Mutating a nanobody against heat shock protein HspQ

The target was heat shock protein HspQ from Pectobacterium atrosepticum: MIISKFGLGQQIRHKLLGFPGVIIDIDPEYSLETPTWEEISGNDTPRSEPWYHVVMEDNEGQPMHTYLAEAHLMKEELSEHDHPSLNELAEVIQRRAPQLRH

The starting binder was this nanobody, numbered sequentially along its chain: QVQLVESGGGLVQAGGSLRLSCAASGSDVSKYNMGWYRQAPGKQRELVAAITSSGRTNYADSVKGRFTISRGNAKNTVYLQMNSLSVEDTAVYYCAALKFNSKSGDVDFVDRAYWGQGTQVTVSS

This is the structural model for those sequences.
Amino acid sequence: MIISKFGLGQQIRHKLLGFPGVIIDIDPEYSLETPTWEEISGNDTPRSEPWYHVVMEDNEGQPMHTYLAEAHLMKEELSEHDHPSLNELAEVIQRRAPQLRH
Amino acid sequence: QVQLVESGGGLVQAGGSLRLSCAASGSDVSKYNMGWYRQAPGKQRELVAAITSSGRTNYADSVKGRFTISRGNAKNTVYLQMNSLSVEDTAVYYCAALKFNSKSGDVDFVDRAYWGQGTQVTVSS
Repeated sequence: MIISKFGLGQQIRHKLLGFPGVIIDIDPEYSLETPTWEEISGNDTPRSEPWYHVVMEDNEGQPMHTYLAEAHLMKEELSEHDHPSLNELAEVIQRRAPQLRH
Repeated sequence: QVQLVESGGGLVQAGGSLRLSCAASGSDVSKYNMGWYRQAPGKQRELVAAITSSGRTNYADSVKGRFTISRGNAKNTVYLQMNSLSVEDTAVYYCAALKFNSKSGDVDFVDRAYWGQGTQVTVSS
């Protein structure tokens, strides 16, 4: 059981930069083997809180996979954005969330 | 590694203007998302302004209309133009960069910020 602020398929925005994204998976703590925690240590986010696999869009509108700390996310409060692919992805995941944990 | 050096801070009278600069070295930060943040004594660091690699901007409500973030054209530099300054704007201002690395395997971006050392802005009444 993961105690997390956000859920699968939830649309969020990065607090630092304002980028919208969609949560596709949730880790209860930093879980990547590459880069290791030690390679990213020195940032101001804790290791042992939720980290999220997030799909965002690059400058050309193509999906890119990111890995973001809970402390850097906020719920998406803007209704005006031109990211229809993210809206579609969020809807799909919310309907089928367990199938994307692979 | 990205190294960020802020400059342009100082003492200024209320109503005045300052322009902060953030010079980046070590990597081409034109593909990074950049931001300005501030921390007053005893308070938490807060977002002031952010600019994406594509040029989109976001501002804190408290500075909207007074502050402008921009990138240098051919430079690894980000600016913060601060107008109509008030005592409430007194803080250490930090530049930050979030790395985007589309060449890193299955993850294009890990949530990691590079921070500058900060530059003091003091607004006198």

All structures and changes in binding described here came from computation, not measurement.

The first step put valine in place of Asn33 in the binder's CDR1, and serine in place of both Val107 and Asp111 in CDR3. Relative to the starting sequence, this weakened the predicted association with the target. Neither version could be placed reliably on HspQ, so there were no contacts to explain the difference, and the start remained the parent sequence.

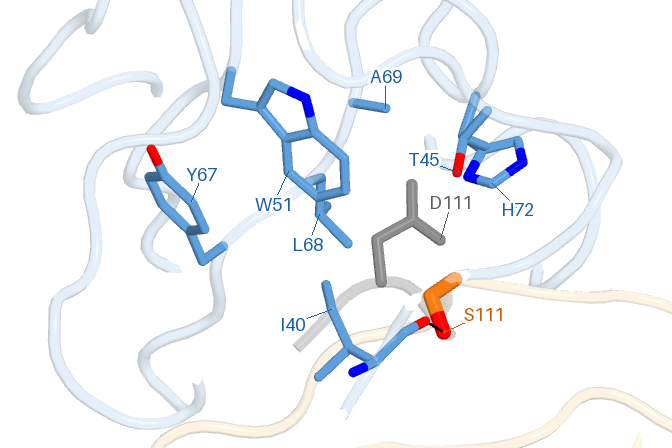
Serine in place of binder Asp111, with the old side chain gray, the new one orange and target residues, including Ile40, Trp51 and Tyr67, blue. The close-ups each come from a single predicted structure, whose polar contacts are dashed; the text follows the consensus of the predictions, so the two can differ.

With leucine in place of Asp108 and isoleucine in place of Val110, both in CDR3, the binder's predicted affinity fell. The loop had become more hydrophobic but still found no well-defined position on the target, and the mutations were dropped.

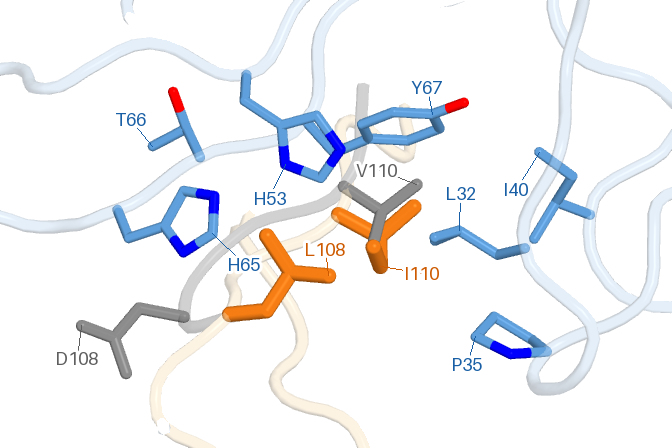
Leucine and isoleucine in place of binder Asp108 and Val110, with target Leu32, His65 and Tyr67.

A variant with threonine in place of Ser53 and leucine in place of Ser54 in CDR2, plus glutamine in place of Phe109 in CDR3, was expected to be about as able to bind as the parent sequence. Its placement was again uncertain, and it was not kept.

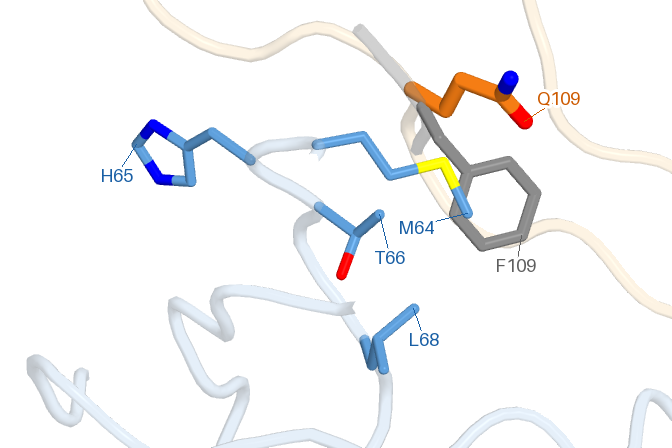
Glutamine in place of binder Phe109, with target Met64, His65, Thr66 and Leu68.

Against the target, a binder with leucine in place of Asn33, tyrosine in place of Phe109 and isoleucine in place of Val110 was predicted to perform worse than the parent sequence. No trustworthy complex emerged to suggest why, and it too was set aside.

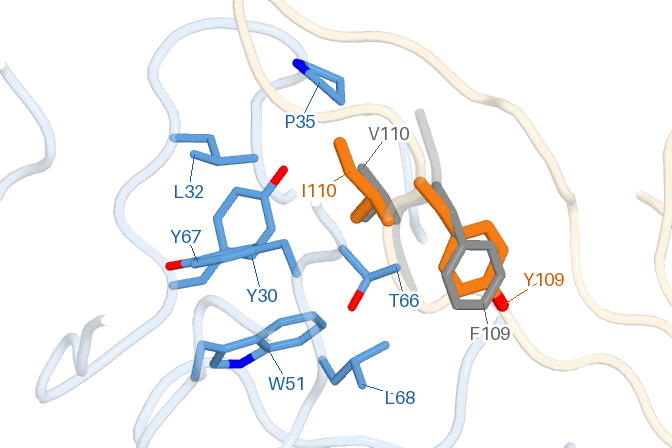
Tyrosine and isoleucine in place of binder Phe109 and Val110, with target Tyr30, Pro35 and Tyr67.

Isoleucine in place of Val107 and tyrosine in place of Asp108 made the nanobody bind far better in the prediction. CDR3 now had a defined seat. Its Ile107 lay against target His65, while its Tyr108 rested on target Met64 and made main-chain hydrogen bonds to the backbone of target His65 and Tyr67. The loop thus paired with a target strand, where a ring beside methionine plausibly cost less than burying a carboxylate. Neither mutation was tested alone, and both entered the new parent sequence.

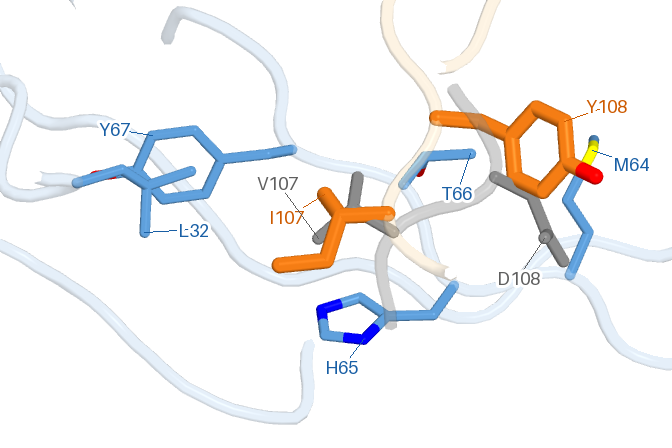
Isoleucine and tyrosine in place of binder Val107 and Asp108, with target Met64, His65 and Tyr67.

The next step put isoleucine in place of Leu98 and leucine in place of both Phe100 and Tyr108, all in CDR3. Relative to the parent sequence, this weakened the modelled association. Binder residue 98 kept target Leu16 but lost Leu17. The binder's Phe100 had spanned target Leu17, Phe19, Met56, Met64 and Thr66, whereas leucine reached only Leu17. Binder Leu108 merely grazed the target, without the backbone hydrogen bonds, and neighbouring Ile107 left target His65. Loss of the strand pairing was a plausible cause, though the mutations could not be separated.

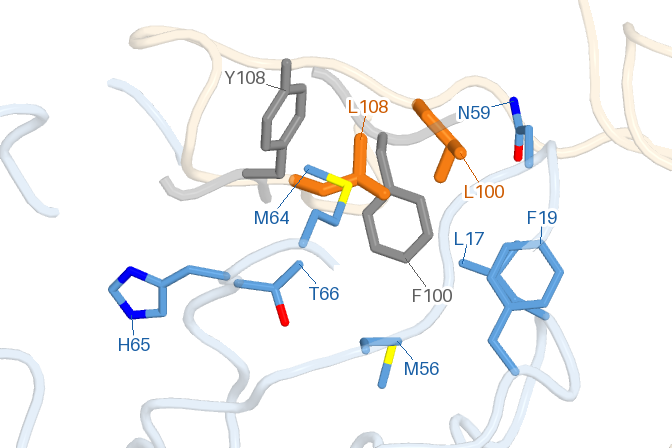
Leucine in place of binder Phe100 and Tyr108, with target Leu17, Phe19, Met64 and Thr66.

When the binder received glutamine in place of Thr52 in CDR2, tryptophan in place of Leu98 and methionine in place of Phe109, its predicted affinity fell. Binder residue 52 stayed on target Phe19, but Trp98 traded target Leu16 for Phe19. The binder's Phe109 had nestled among target Tyr30, Leu32, Pro35, Ile40 and Tyr67; methionine kept only Ile40 and Tyr67 of these and added Trp51. The whole nanobody shifted, perhaps to accommodate the bulky tryptophan.

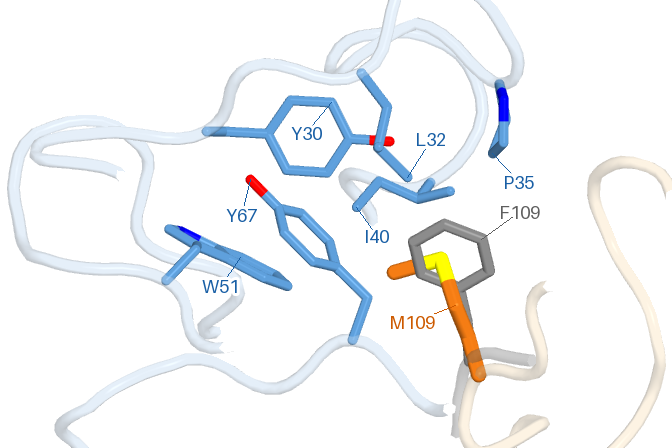
Methionine in place of binder Phe109, with target Pro35, Ile40, Trp51 and Tyr67.

Asparagine in place of Ser54 and valine in place of Tyr108 were expected to leave the binder less able to bind. Binder residue 54 still met target Asn59, and Val108 retained both the contact with target Met64 and the strand pairing. The losses lay nearby: binder Ser53 gave up its hydrogen bond to target Asn59, and binder Phe100 left target Met56 and Thr66. Backbone pairing alone was apparently not enough to match the parent sequence.

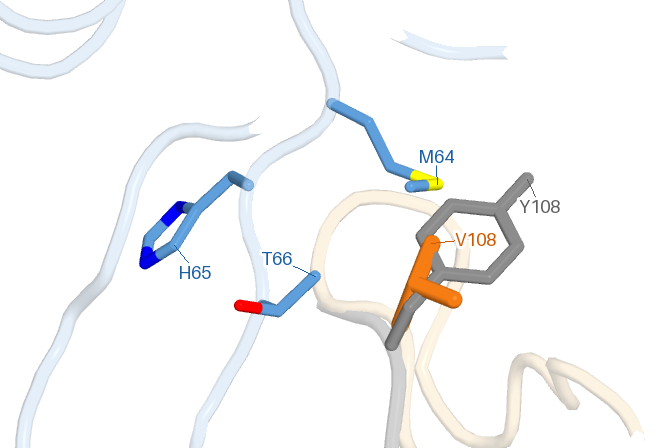
Valine in place of binder Tyr108, with target Met64, His65 and Thr66.

A variant with serine in place of Arg112 and glutamine in place of Ala113, late in CDR3, was computed to perform worse than the parent sequence. Arginine had only brushed target Asn43, and serine made no lasting contact; glutamine just reached target Leu16, which alanine had not. Such marginal contacts explained little, although elsewhere binder Phe109 lost target Leu32.

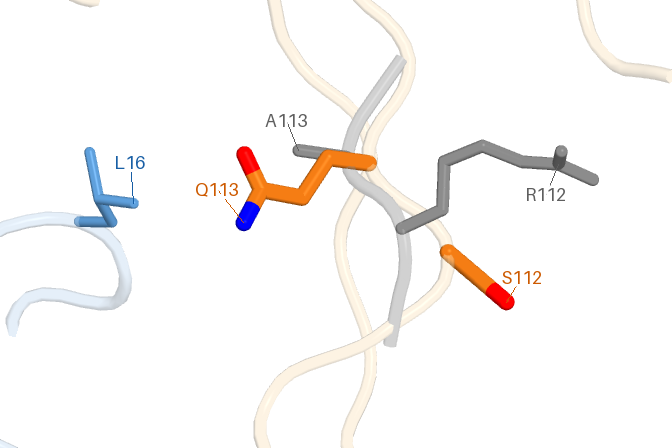
Serine and glutamine in place of binder Arg112 and Ala113, with target Leu16 and the old binder superimposed on the new pose.

Histidine in place of both Thr52 and Asp111, with asparagine in place of Tyr108, made the nanobody bind far worse in the prediction. The complex lost its defined geometry altogether. Binder Thr52 had rested on target Phe19 and binder Tyr108 on the target strand, while Asp111 had no steady partner. That made the first two mutations the likelier culprits, without proving either responsible.

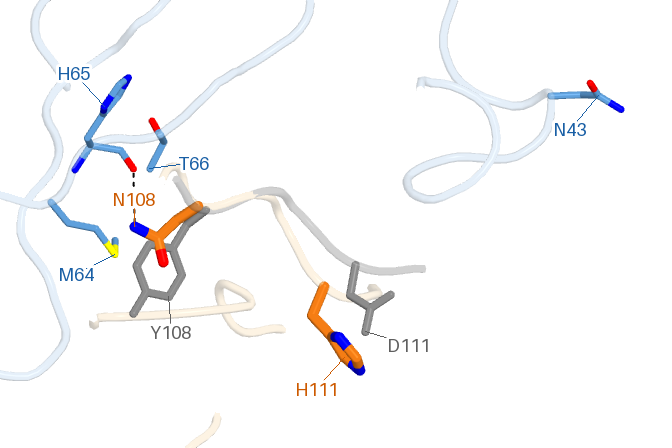
Asparagine and histidine in place of binder Tyr108 and Asp111, with target Asn43, Met64 and His65.

The parent sequence, still carrying only Ile107 and Tyr108 as mutations, next received tyrosine in place of Phe109, isoleucine in place of Val110 and valine in place of Ala113. Together these greatly strengthened the predicted association, and all were carried forward. Binder Val113 now lay on target Leu16, a hydrophobic contact that alanine had lacked. Binder Tyr109 kept only target Pro35 and Ile40 from the phenylalanine's wider set, and binder Ile110 touched target His14, where valine had also met Leu17. Elsewhere, binder Ser54 took over from Ser53 in hydrogen bonding to target Asn59, binder Arg56 settled on target Phe19, and binder Asn58 bonded to the backbone of target Leu17.

Covering target Leu16 and reseating CDR2 may both have helped. The same mutations at 109 and 110 had been part of a losing variant in the fourth step, so their value probably depended on the accompanying residues.

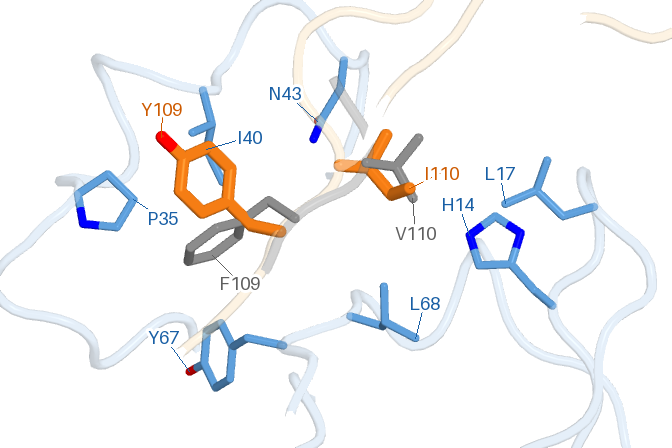
Tyrosine and isoleucine in place of binder Phe109 and Val110, with target His14, Pro35 and Ile40.

With phenylalanine in place of Thr52 and tyrosine in place of Val113, the binder's predicted affinity fell sharply. Its Phe52 still touched target Phe19, and its Tyr113 kept target Leu16 while reaching Asn43 and hydrogen bonding to His14 and His72. However, binder Ser54 lost its bond to target Asn59, and binder Arg56 came off target Phe19. The larger rings may have made their own contacts at the expense of the CDR2 fit.

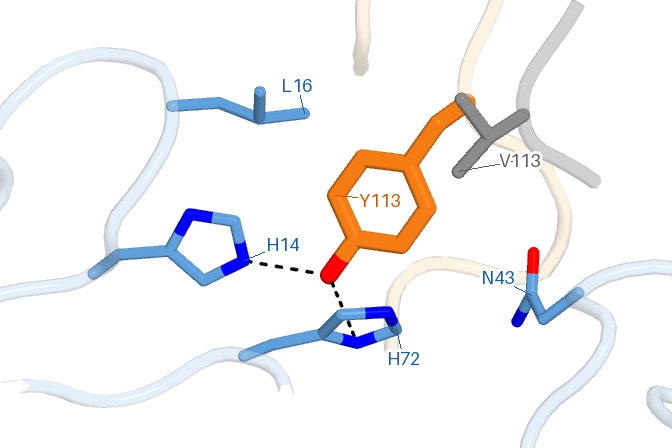
Tyrosine in place of binder Val113, with target His14, Leu16, Asn43 and His72.

Methionine in place of Tyr109 and glutamine in place of Arg112 were expected to leave the binder far less able to bind. Methionine actually reached more widely than tyrosine, adding target Tyr30, Trp51 and Tyr67, while glutamine only skimmed target Ser41 and Gly42, where arginine had rested against Gly42. Binder Arg56 again left target Phe19, and the hydrogen bonds around target Asn59 rearranged. A rigid ring at 109 may have supported the loop better than a flexible chain, though methionine was never tried alone.

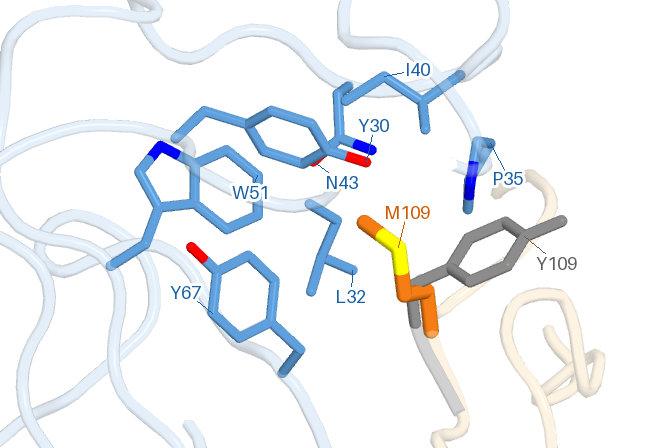
Methionine in place of binder Tyr109, with target Tyr30, Pro35, Ile40, Trp51 and Tyr67.

Against the target, a binder with isoleucine in place of Phe100 and histidine in place of Arg112 was predicted to perform better, and it became the parent sequence. The contacts did not explain the gain. Phenylalanine had lain against target Leu17, Met64 and Thr66, whereas isoleucine scarcely reached Leu17, and histidine simply kept the contact with target Gly42. Binder Asn58 also lost its bond to the target Leu17 backbone. The ring at 100 was evidently dispensable here, a caution against blaming its removal for the sixth step's result.

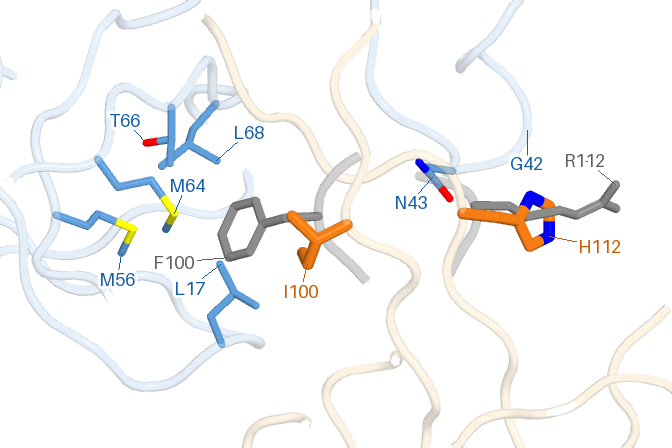
Isoleucine and histidine in place of binder Phe100 and Arg112, with target Leu17, Gly42, Met64 and Thr66.

Valine in place of both Ala50 and Thr57, in CDR2, made the nanobody bind about the same in the prediction. Binder Val50 pressed on target Leu17 and Phe19, where alanine had only grazed Leu17, while binder residue 57 stayed at the fringe of target Phe19. Meanwhile binder Asn33 lost target Leu17, and binder Lys103 lost target Pro35 and its salt bridge to target Glu39. Gains and losses may have cancelled, and the parent sequence was retained.

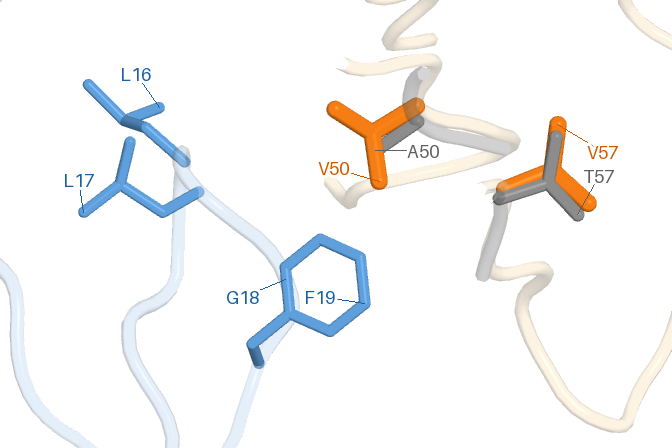
Valine in place of binder Ala50 and Thr57, with target Leu17, Gly18 and Phe19.

Relative to the parent sequence, histidine in place of Tyr108, asparagine in place of Ile110 and threonine in place of Asp111 greatly weakened the modelled association. Binder His108 preserved the strand pairing, and residue 111 remained peripheral. Binder Ile110 had by now covered target His14 and Leu17, with a backbone hydrogen bond to target Asn43; asparagine abandoned these to bond with target His72. Exchanging hydrophobic burial for a polar contact was a plausible cost, as was losing the salt bridge between binder Lys103 and target Glu39.

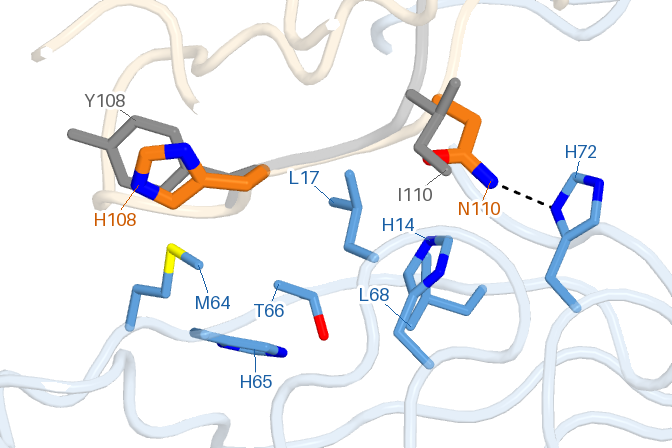
Histidine and asparagine in place of binder Tyr108 and Ile110, with target His14, Leu17, Met64 and His72.

The best design overall came from the fourteenth step and was predicted to bind far better than the start, through a confidently modelled interface. Its mutations, all in CDR3, gave it Ile100, Ile107, Tyr108, Tyr109, Ile110, His112 and Val113.

Its sequence was: QVQLVESGGGLVQAGGSLRLSCAASGSDVSKYNMGWYRQAPGKQRELVAAITSSGRTNYADSVKGRFTISRGNAKNTVYLQMNSLSVEDTAVYYCAALKINSKSGDIYYIDHVYWGQGTQVTVSS

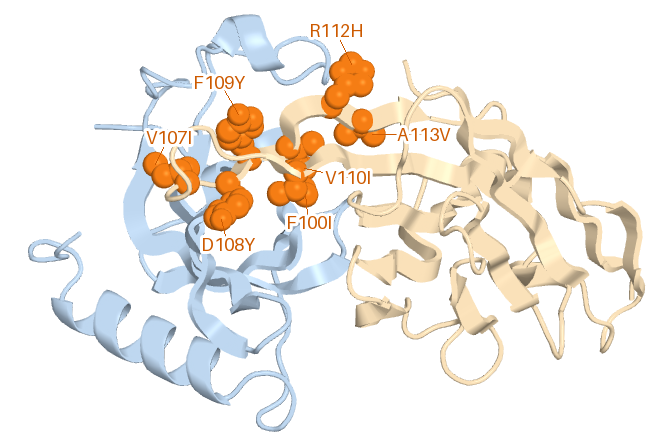
The final complex, with the target pale blue, the binder pale orange and side chains that differ from the start as orange spheres.

The predictions favored a binder whose CDR3 paired its backbone with target His65 and Tyr67, with isoleucine at 107 against target Leu32 and His65 and tyrosine at 108 over target Met64. They favored an aromatic ring at binder position 109 against target Pro35 and Ile40, and medium-sized aliphatic side chains at 98, 110 and 113 around target His14, Leu16 and Leu17, supported by framework Tyr37 and Trp115. Binder Ile100 and His112 were preferred as a pair, for no evident structural reason. The favored interface also kept binder Thr52, Ser54 and Arg56 around target Phe19 and Asn59, and binder Lys103 opposite target Glu39.

Because mutations always came in groups, the warnings were tentative. The predictions disfavored binders with larger residues at 52, tryptophan at 98, replacements for Tyr108, methionine at 109, asparagine at 110 or tyrosine at 113. Extra contacts brought no predicted benefit when they came with a disturbed fit around target Leu17 and Phe19.